The surface of transcription elongation factor SPT4 that this minibinder covers is built around an exposed β-strand edge. A short helix bearing two tryptophans lies to one side, and to the other is a hydrophobic patch formed partly by the target's N-terminal segment. All structures and binding effects described here are computed, and none has been measured in an experiment.

The target sequence is: ALETVPKDLRHLRACLLCSLVKTIDQFEYDGCDNCDAYLQMKGNREMVYDCTSSSFDGIIAMMSPEDSWVSKWQRVSNFKPGVYAVSVTGRLPQGIVRELKSRGVAYKSRDTAIKT

The starting binder, 85 residues long, is: GKKYDFEEYIKRIKLAMDINKKYAVVLMKNKNTGLYIALIIDRKKEKIEQEKEFKTKQEAFDFVKKYAEKVSDLELKELIEKFLN

A model of the two together, with the target as the first chain:
């Protein structure tokens, strides 16, 4: 099921760490399905704005991550079901990046701008 | 082979999803021509089975729908309508 598909396209944001797409309200009420242990957006609207971006492009619908060619193609097998951005423009704040590094969490920008 | 072409296409991809056990689809838009590109991926062979261009989103949707035997038309239509602009 596509229960996490946003209903209101005008307020969509993509998580800067995992690229999950939800509305601002969904991030505030439920946090990021993949990243809440690290980013702690649940109940914290300022953190939502800091850790998500409204500038994203492309959509990956991932309904069953364990049995998904799309998940294998993107090399992301542990993500929760949902709608994901192909590319997200923006960066996590430096303080948050330092916190992630101190916990051993890898952070790589999801901005897939062509470099070749 | 053909797998590495996705890295060069990444900014053009508008939708990717598994549509059944055999097939996945990738929908792209060519910024230069405005055409919609539909890829049908054979999941077991991990290769592009079909690649076609269309003038409209509806034509691209109708093409990929032929491969979605049991996938809910509503789910696919909602994704296309919401995200493929």
């Amino acid at each position: 099921a596509l229960e996490t598909v946003p209903k209101d396209l005008r307020h969509l944001r993509a998580c800067l760490l995992c690229s999950l797409v939800k509305t601002i309200d969904q991030f505030e009420y439920d946090g990021c399905d993949n990243c809440d242990a690290y980013l702690q957006m649940k109940g914290n609207r300022e953190m939502v704005y800091d850790c998500t971006s409204s500038s994203f492009d492309g959509i990956i619908a991932m309904m069953s991550p364990e049995d998904s060619w799309v998940s294998k193609w993107q090399r992301v097998s542990n993500f929760k079901p949902g709608v994901y951005a192909v590319s997200v423009t923006g960066r996590l704040p430096q303080g948050i990046v330092r916190e992630l590094k101190s916990r051993g969490v890898a952070y790589k920008s999801r901005d897939t701008a062509i470099k070749t | 082979g053909k797998k590495y072409d996705f890295e060069e296409y990444i900014k053009r991809i508008k939708l990717a999803m598994d549509i059944n056990k055999k097939y996945a689809v990738v929908l792209m838009k060519n910024k230069n021509t405005g055409l919609y590109i539909a890829l049908i991926i054979d999941r077991k062979k991990e290769k592009i089975e079909q690649e076609k261009e269309f003038k409209t989103k509806q034509e691209a949707f109708d093409f990929v729908k032929k491969y979605a035997e049991k996938v809910s038309d509503l789910e696919l239509k909602e994704l296309i309508e919401k995200f493929l602009n």

In the starting model, the binder's first strand pairs with the target's edge, Lys14 and Ala16 forming backbone hydrogen bonds along target Ile59 and Ala61. Binder Asp18 hydrogen-bonds to target Ser68 and to the backbone of Trp69 and Val70. Binder Phe6 rests on target Trp73, while binder Phe83 lies among target Leu9, Leu12, Ile59 and Val83. Every swap is made in the binder, and each trial is compared with the baseline, the best design up to that point.

The first trial, K82V+F83M, is predicted to be neutral. In the binder's third helix, Val82 gives up the lysine's packing against target Leu9. Met83 keeps target Leu12 and Ile59 and trades Leu9 and Val83 for Phe56 as the binder shifts. Methionine may be hydrophobic enough to stand in for the ring, but the starting design remains the baseline.

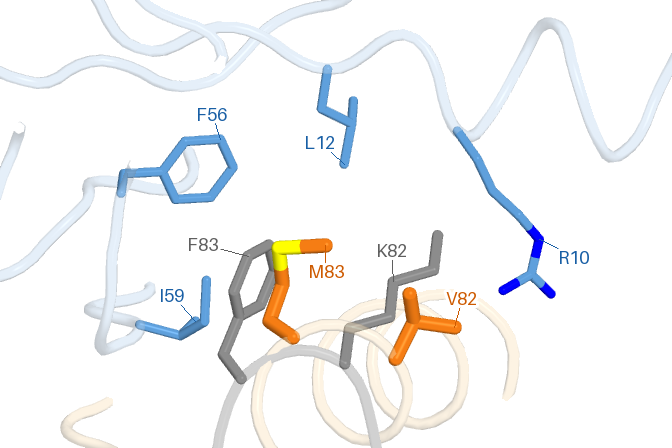
K82V+F83M near target Arg10, Leu12, Phe56 and Ile59, with the old binder laid onto the new pose, old side chains in gray, new ones in orange and target residues in blue. Only one of the repeated predictions is pictured each time, with dashes for its possible hydrogen bonds; some don't hold up in repeat predictions, and the text doesn't count them.

K11G+L15I is expected to help, and both swaps enter the baseline. Position 11, in the first helix, only grazes the target's C-terminal tail before and after. On the pairing strand, Ile15 meets target Ile59 as the leucine did, and elsewhere binder Val71 gains target Leu2. A β-branched residue suits a strand and might steady this one, although the two swaps cannot be judged separately.

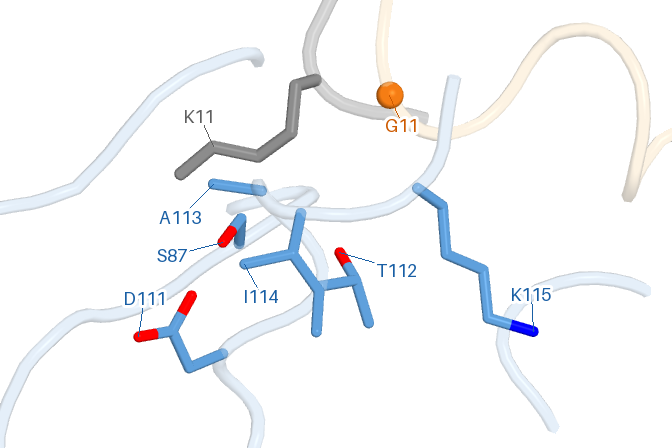
K11G with target Ser87 and the stretch from Asp111 to Lys115.

For G11A+A16L+Q50E+E78R the predicted effect is negative, and the set is dropped. The model no longer places the binder reliably, so no new contacts can be read. Binder Gln50 and Glu78 have no consistent partner in the baseline, whereas Ala16 bonds through its backbone to target Ile59 and Ala61. A leucine crowding that strand pair is a plausible cause, though this trial does not isolate it.

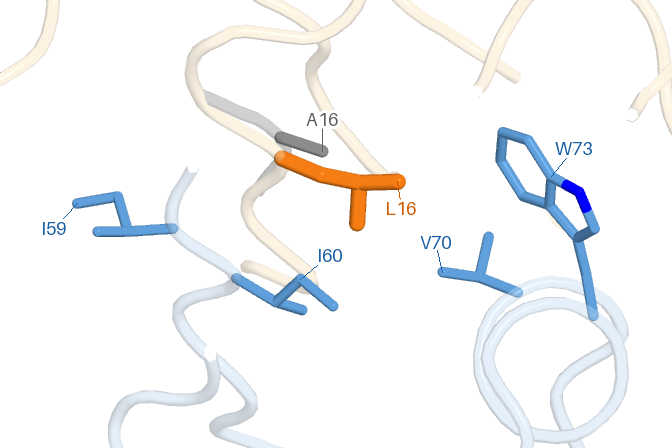
A16L with target Ile59, Ile60, Val70 and Trp73.

K14R+R43K+E46M+L79W leaves predicted binding about the same and is not kept. In the third helix, Trp79 extends beyond the leucine's partner, target Val5, to Leu9, Ile59, Ala61 and Val83, and the binder's loop residue Lys43 forms a salt bridge with target Asp67. However, Arg14 and Met46 lack their predecessors' salt bridges to target Asp57 and Lys72, respectively. Added burial and lost charge pairs may cancel in the shifted complex.

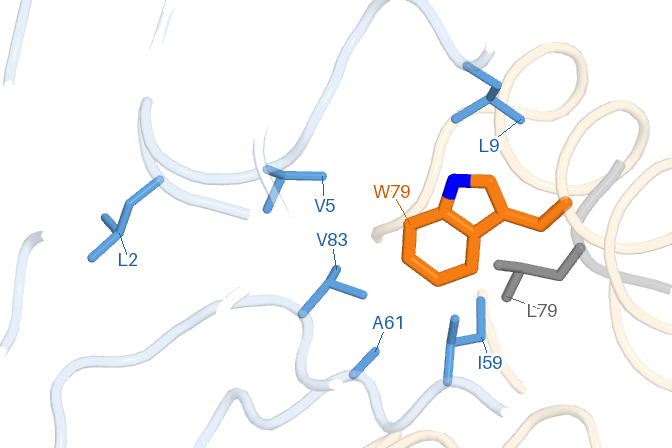
L79W with target Leu2, Val5, Leu9, Ile59, Ala61 and Val83.

The single swap F6G is predicted to impair binding. Phe6, in the first helix, lies against target Trp73, which glycine can scarcely reach. The binder moves, and its Ile15 comes away from target Ile59. New salt bridges to target Lys115 and Asp57 apparently cannot replace the aromatic packing, and glycine may also loosen the helix. Phe6 stays.

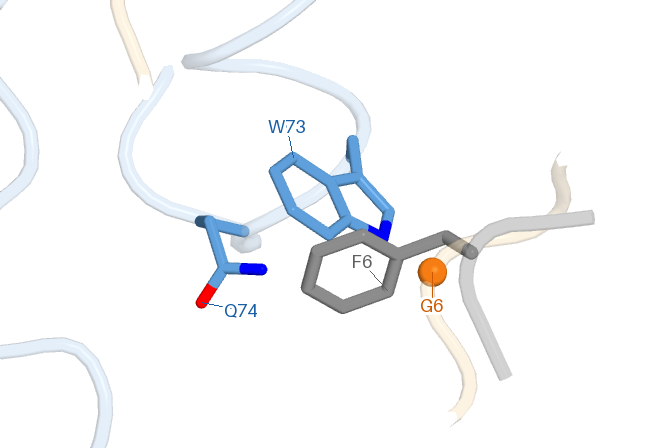
F6G beside target Trp73 and Gln74.

With F83E, the binder is predicted to bind far more weakly. The baseline phenylalanine sits against target Phe56 and Ile59, while the glutamate variant has no dependable bound arrangement. The likely reason is the cost of stripping water from a carboxylate and pressing it onto nonpolar side chains. The swap is rejected.

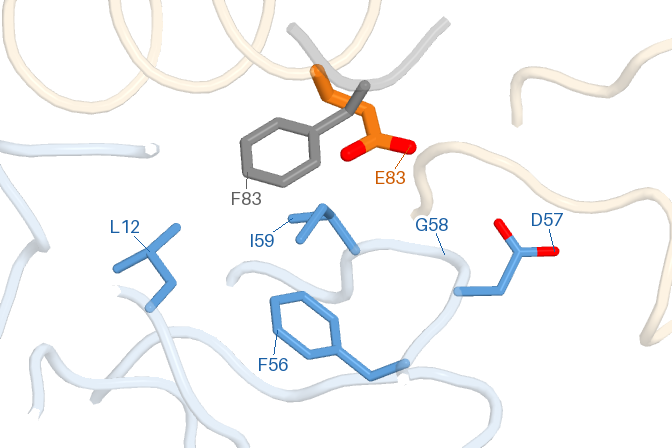
F83E with target Leu12 and the segment from Phe56 to Ile59.

D18L is predicted to be strongly deleterious. Asp18, on the pairing strand, nestles against target Ser68 and hydrogen-bonds to it; with leucine, the binder's placement becomes uncertain. Ser68 leads into the target's tryptophan-bearing helix, and a small acidic group suits the free backbone amides at the start of a helix. Leucine cannot accept such bonds, which probably explains the loss, and Asp18 is retained.

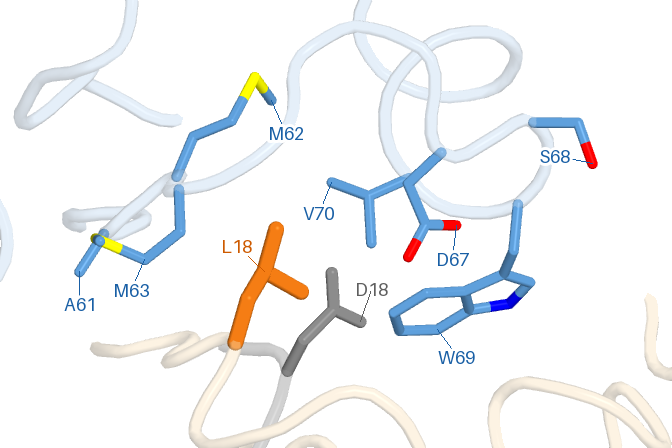
D18L with target Ala61 to Met63 and Asp67 to Val70.

R43E is expected to hurt slightly. From a binder loop, Arg43 hydrogen-bonds to the backbone of target Asp67 and leans on Trp69. Glutamate still leans on the tryptophan and, as the binder shifts, bonds to target Ser68 and Trp69 instead. These bonds may offset much of the cost of bringing a negative charge near Asp67. The baseline keeps its arginine.

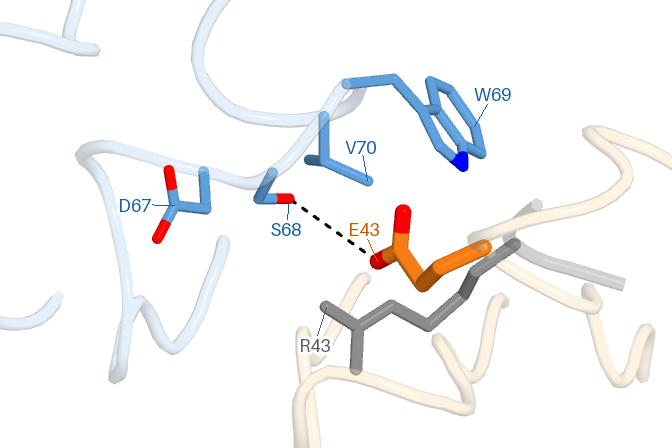
R43E with target Asp67, Ser68, Trp69 and Val70.

The predicted effect of K82Y is slightly negative, so it is set aside. Tyrosine reproduces both the lysine's packing on target Leu9 and its hydrogen bond to that backbone, leaving no local explanation. The binder does reposition, gaining bonds near its N-terminus while losing packing on target Asp57 and Leu2.

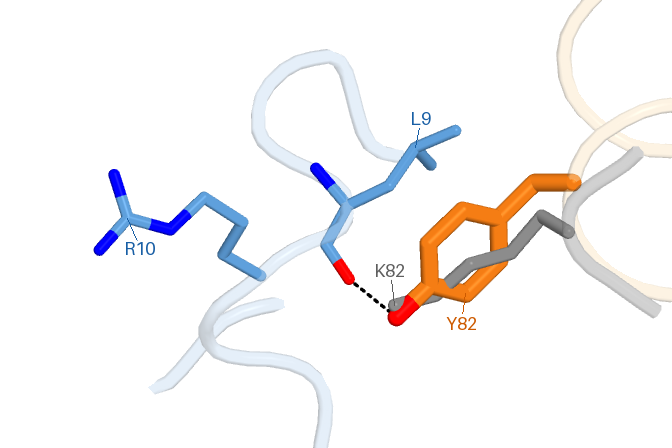
K82Y beside target Leu9 and Arg10.

E7Y+E46W is predicted to impair binding and is not carried forward. Position 7, in the first helix, stays at the fringe of the interface. On the fourth strand, Trp46 exchanges the glutamate's salt bridge with target Lys72 for packing against Trp69, and in the altered pose binder Ile15 leaves target Ile59. The lost charge pair may contribute, but it is also absent from the neutral set containing E46M, so added bulk or the tyrosine could matter as much.

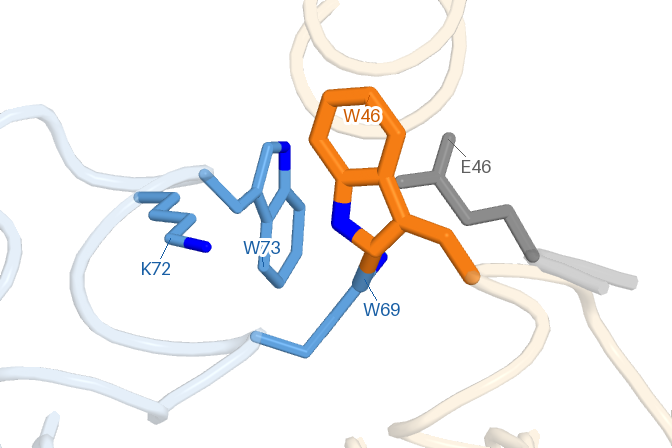
E46W with target Trp69, Lys72 and Trp73.

D62E is predicted to improve binding and joins the baseline. Neither acid at this second-helix position makes lasting contact with the target, so direct contacts do not explain the gain. The binder settles differently, with Met17 on target Ala61, Phe83 reaching target Pro6, and Lys82 bonding to the backbone of Pro6 rather than Leu9. The benefit is presumably indirect.

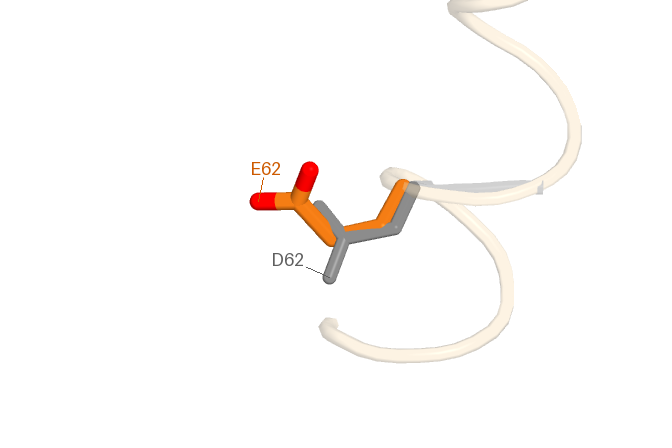
D62E, with the old binder laid onto the new pose and no target residue near enough to be drawn.

For G11Y+V71F the predicted effect is probably negative, and the baseline stands. Tyr11 finds no stable partner, while the binder's loop position 71 moves from target Met63 to Leu2. The complex rearranges, gaining contacts with the target's C-terminal tail but losing those of binder Met17 with target Ala61 and of binder Lys82 and Phe83 with target Pro6. Either swap could be responsible.

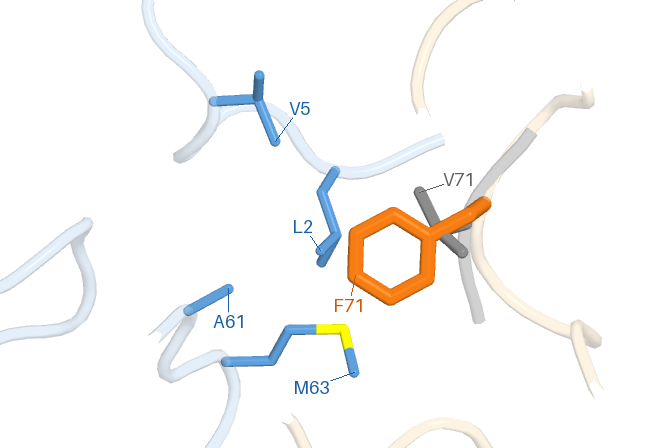
V71F with target Leu2, Val5, Ala61 and Met63, the old binder superimposed on the new pose.

F83Y is predicted to be neutral. Tyrosine holds on to target Leu12 and Ile59 but not Pro6 and Leu9, while binder Lys82 picks up target Leu12. Taken with the methionine and glutamate variants, this suggests that the site needs a large, mostly nonpolar side chain and is tolerant of its exact shape. Phe83 remains in the baseline.

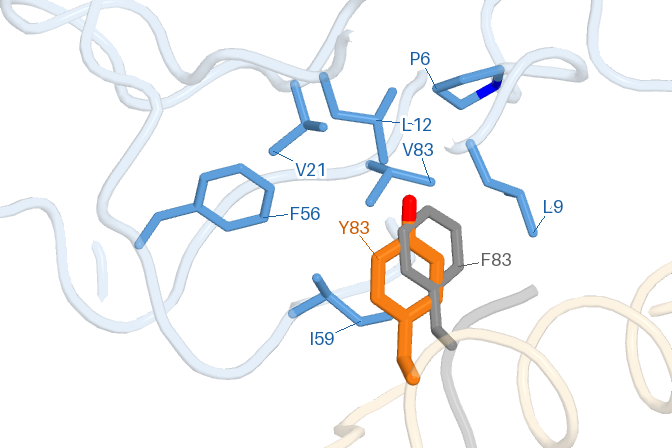
F83Y with target Pro6, Leu9, Leu12, Val21, Phe56, Ile59 and Val83.

With E78R alone, the binder is predicted to bind far more tightly, and this variant becomes the baseline. The contacts hardly account for so large an effect: from the third helix, glutamate only brushes target Leu2 and Val5, and arginine only brushes Val5, Lys7 and Leu9. Longer-range attraction to target Glu3 and Asp8 is one possibility. The same swap appears in the unfavorable set containing A16L, where its companions seem to mask its value.

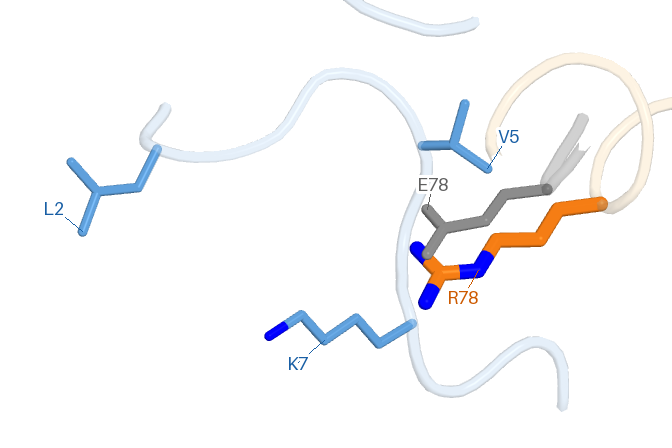
E78R with target Leu2, Val5 and Lys7.

A16M is expected to hurt severely and is discarded. Ala16 sits in the middle of the backbone pairing with target Ile59 and Ala61, and with methionine the model finds no convincing complex. The leucine-containing variant likewise lacks one, which suggests that a long side chain here has no room and holds the two strands apart.

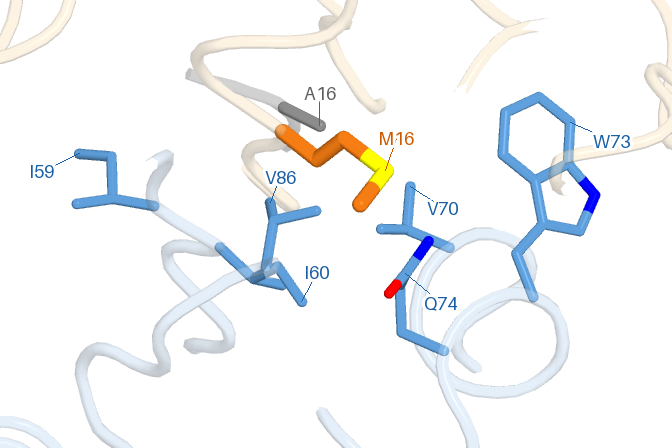
A16M with target Ile59, Ile60, Val70, Trp73, Gln74 and Val86.

I10R+G11R+K70Y+K82I is predicted to be beneficial, and all four swaps are adopted. In the first helix, Arg10 keeps the isoleucine's contact with target Thr112 but loses Val86 and approaches the like charge of Arg75, while binder Arg11 adds a hydrogen bond to the Thr112 backbone. The binder's loop residue Tyr70 replaces a salt bridge to target Asp67 with packing on Ser64 and Asp67, and hydrogen-bonds to the latter. Binder Ile82 gives up the bond to the backbone of target Leu9 but lies along Lys7, Asp8 and Leu9. Broader coverage of the rim may explain the gain, though no single swap can be credited.

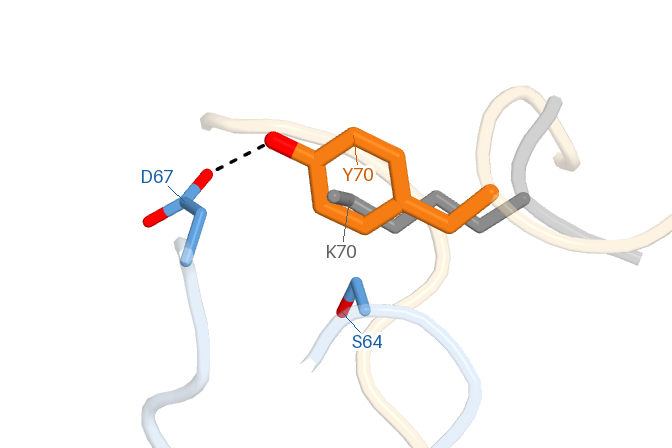
K70Y beside target Ser64 and Asp67.

E75D makes essentially no difference to predicted binding and is not retained. The shorter acid in the third helix keeps target Met63, loses Val5 and sits near the similarly charged Glu3. Elsewhere, binder Leu74 and Arg78 gain contacts with target Glu3, while binder Arg11 loses its bond to target Thr112. These small changes appear to balance.

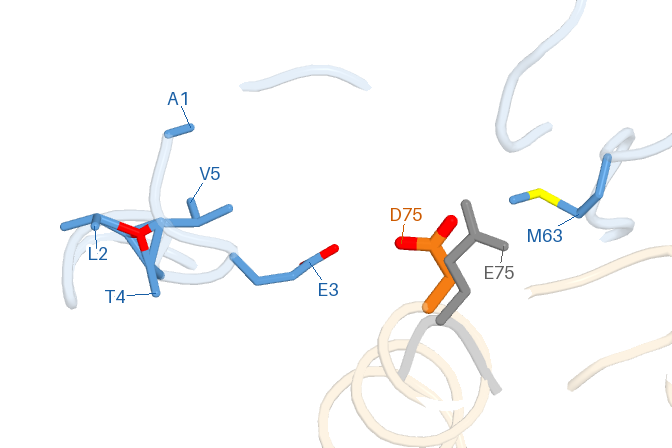
E75D with target Ala1 to Val5 and Met63.

The best design overall therefore comes from the sixteenth trial. It differs from the start by I10R+K11R+L15I+D62E+K70Y+E78R+K82I, has a confidently modelled interface, and is predicted to bind far more tightly than the starting binder.

Its sequence is: GKKYDFEEYRRRIKIAMDINKKYAVVLMKNKNTGLYIALIIDRKKEKIEQEKEFKTKQEAFEFVKKYAEYVSDLELKRLIEIFLN

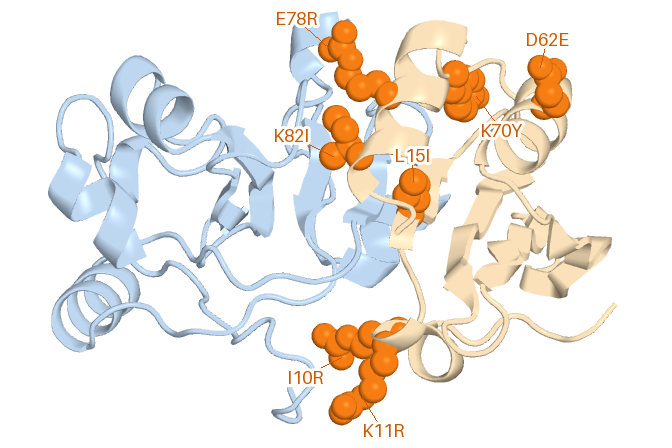
The whole final complex, with the target in pale blue, the binder in pale orange and side chains that differ from the start as orange spheres.

Against this face of SPT4, the predictions favor a binder strand, here positions 14 to 18, paired closely with target Ile59 and Ala61. It needs a small side chain such as alanine at 16 and a hydrogen-bond acceptor such as aspartate at 18. Hydrophobic anchors flank the strand: an aromatic ring at binder position 6 for target Trp73, and a large, mostly nonpolar residue at 83 for the patch around target Leu12 and Ile59.

Around this core, the predictions strongly favor arginine over glutamate at binder position 78, and mildly so at 43. They also favor glutamate at 62, for no evident reason of contact, while Ile15 and the rim residues Arg10, Arg11, Tyr70 and Ile82 are supported only in combination. The changes to avoid are bulk at 16, a nonpolar residue at 18, a negative charge at 83 and removal of the ring at 6. Extra aromatic bulk at the periphery brings no dependable gain in predicted binding, even where it adds contacts.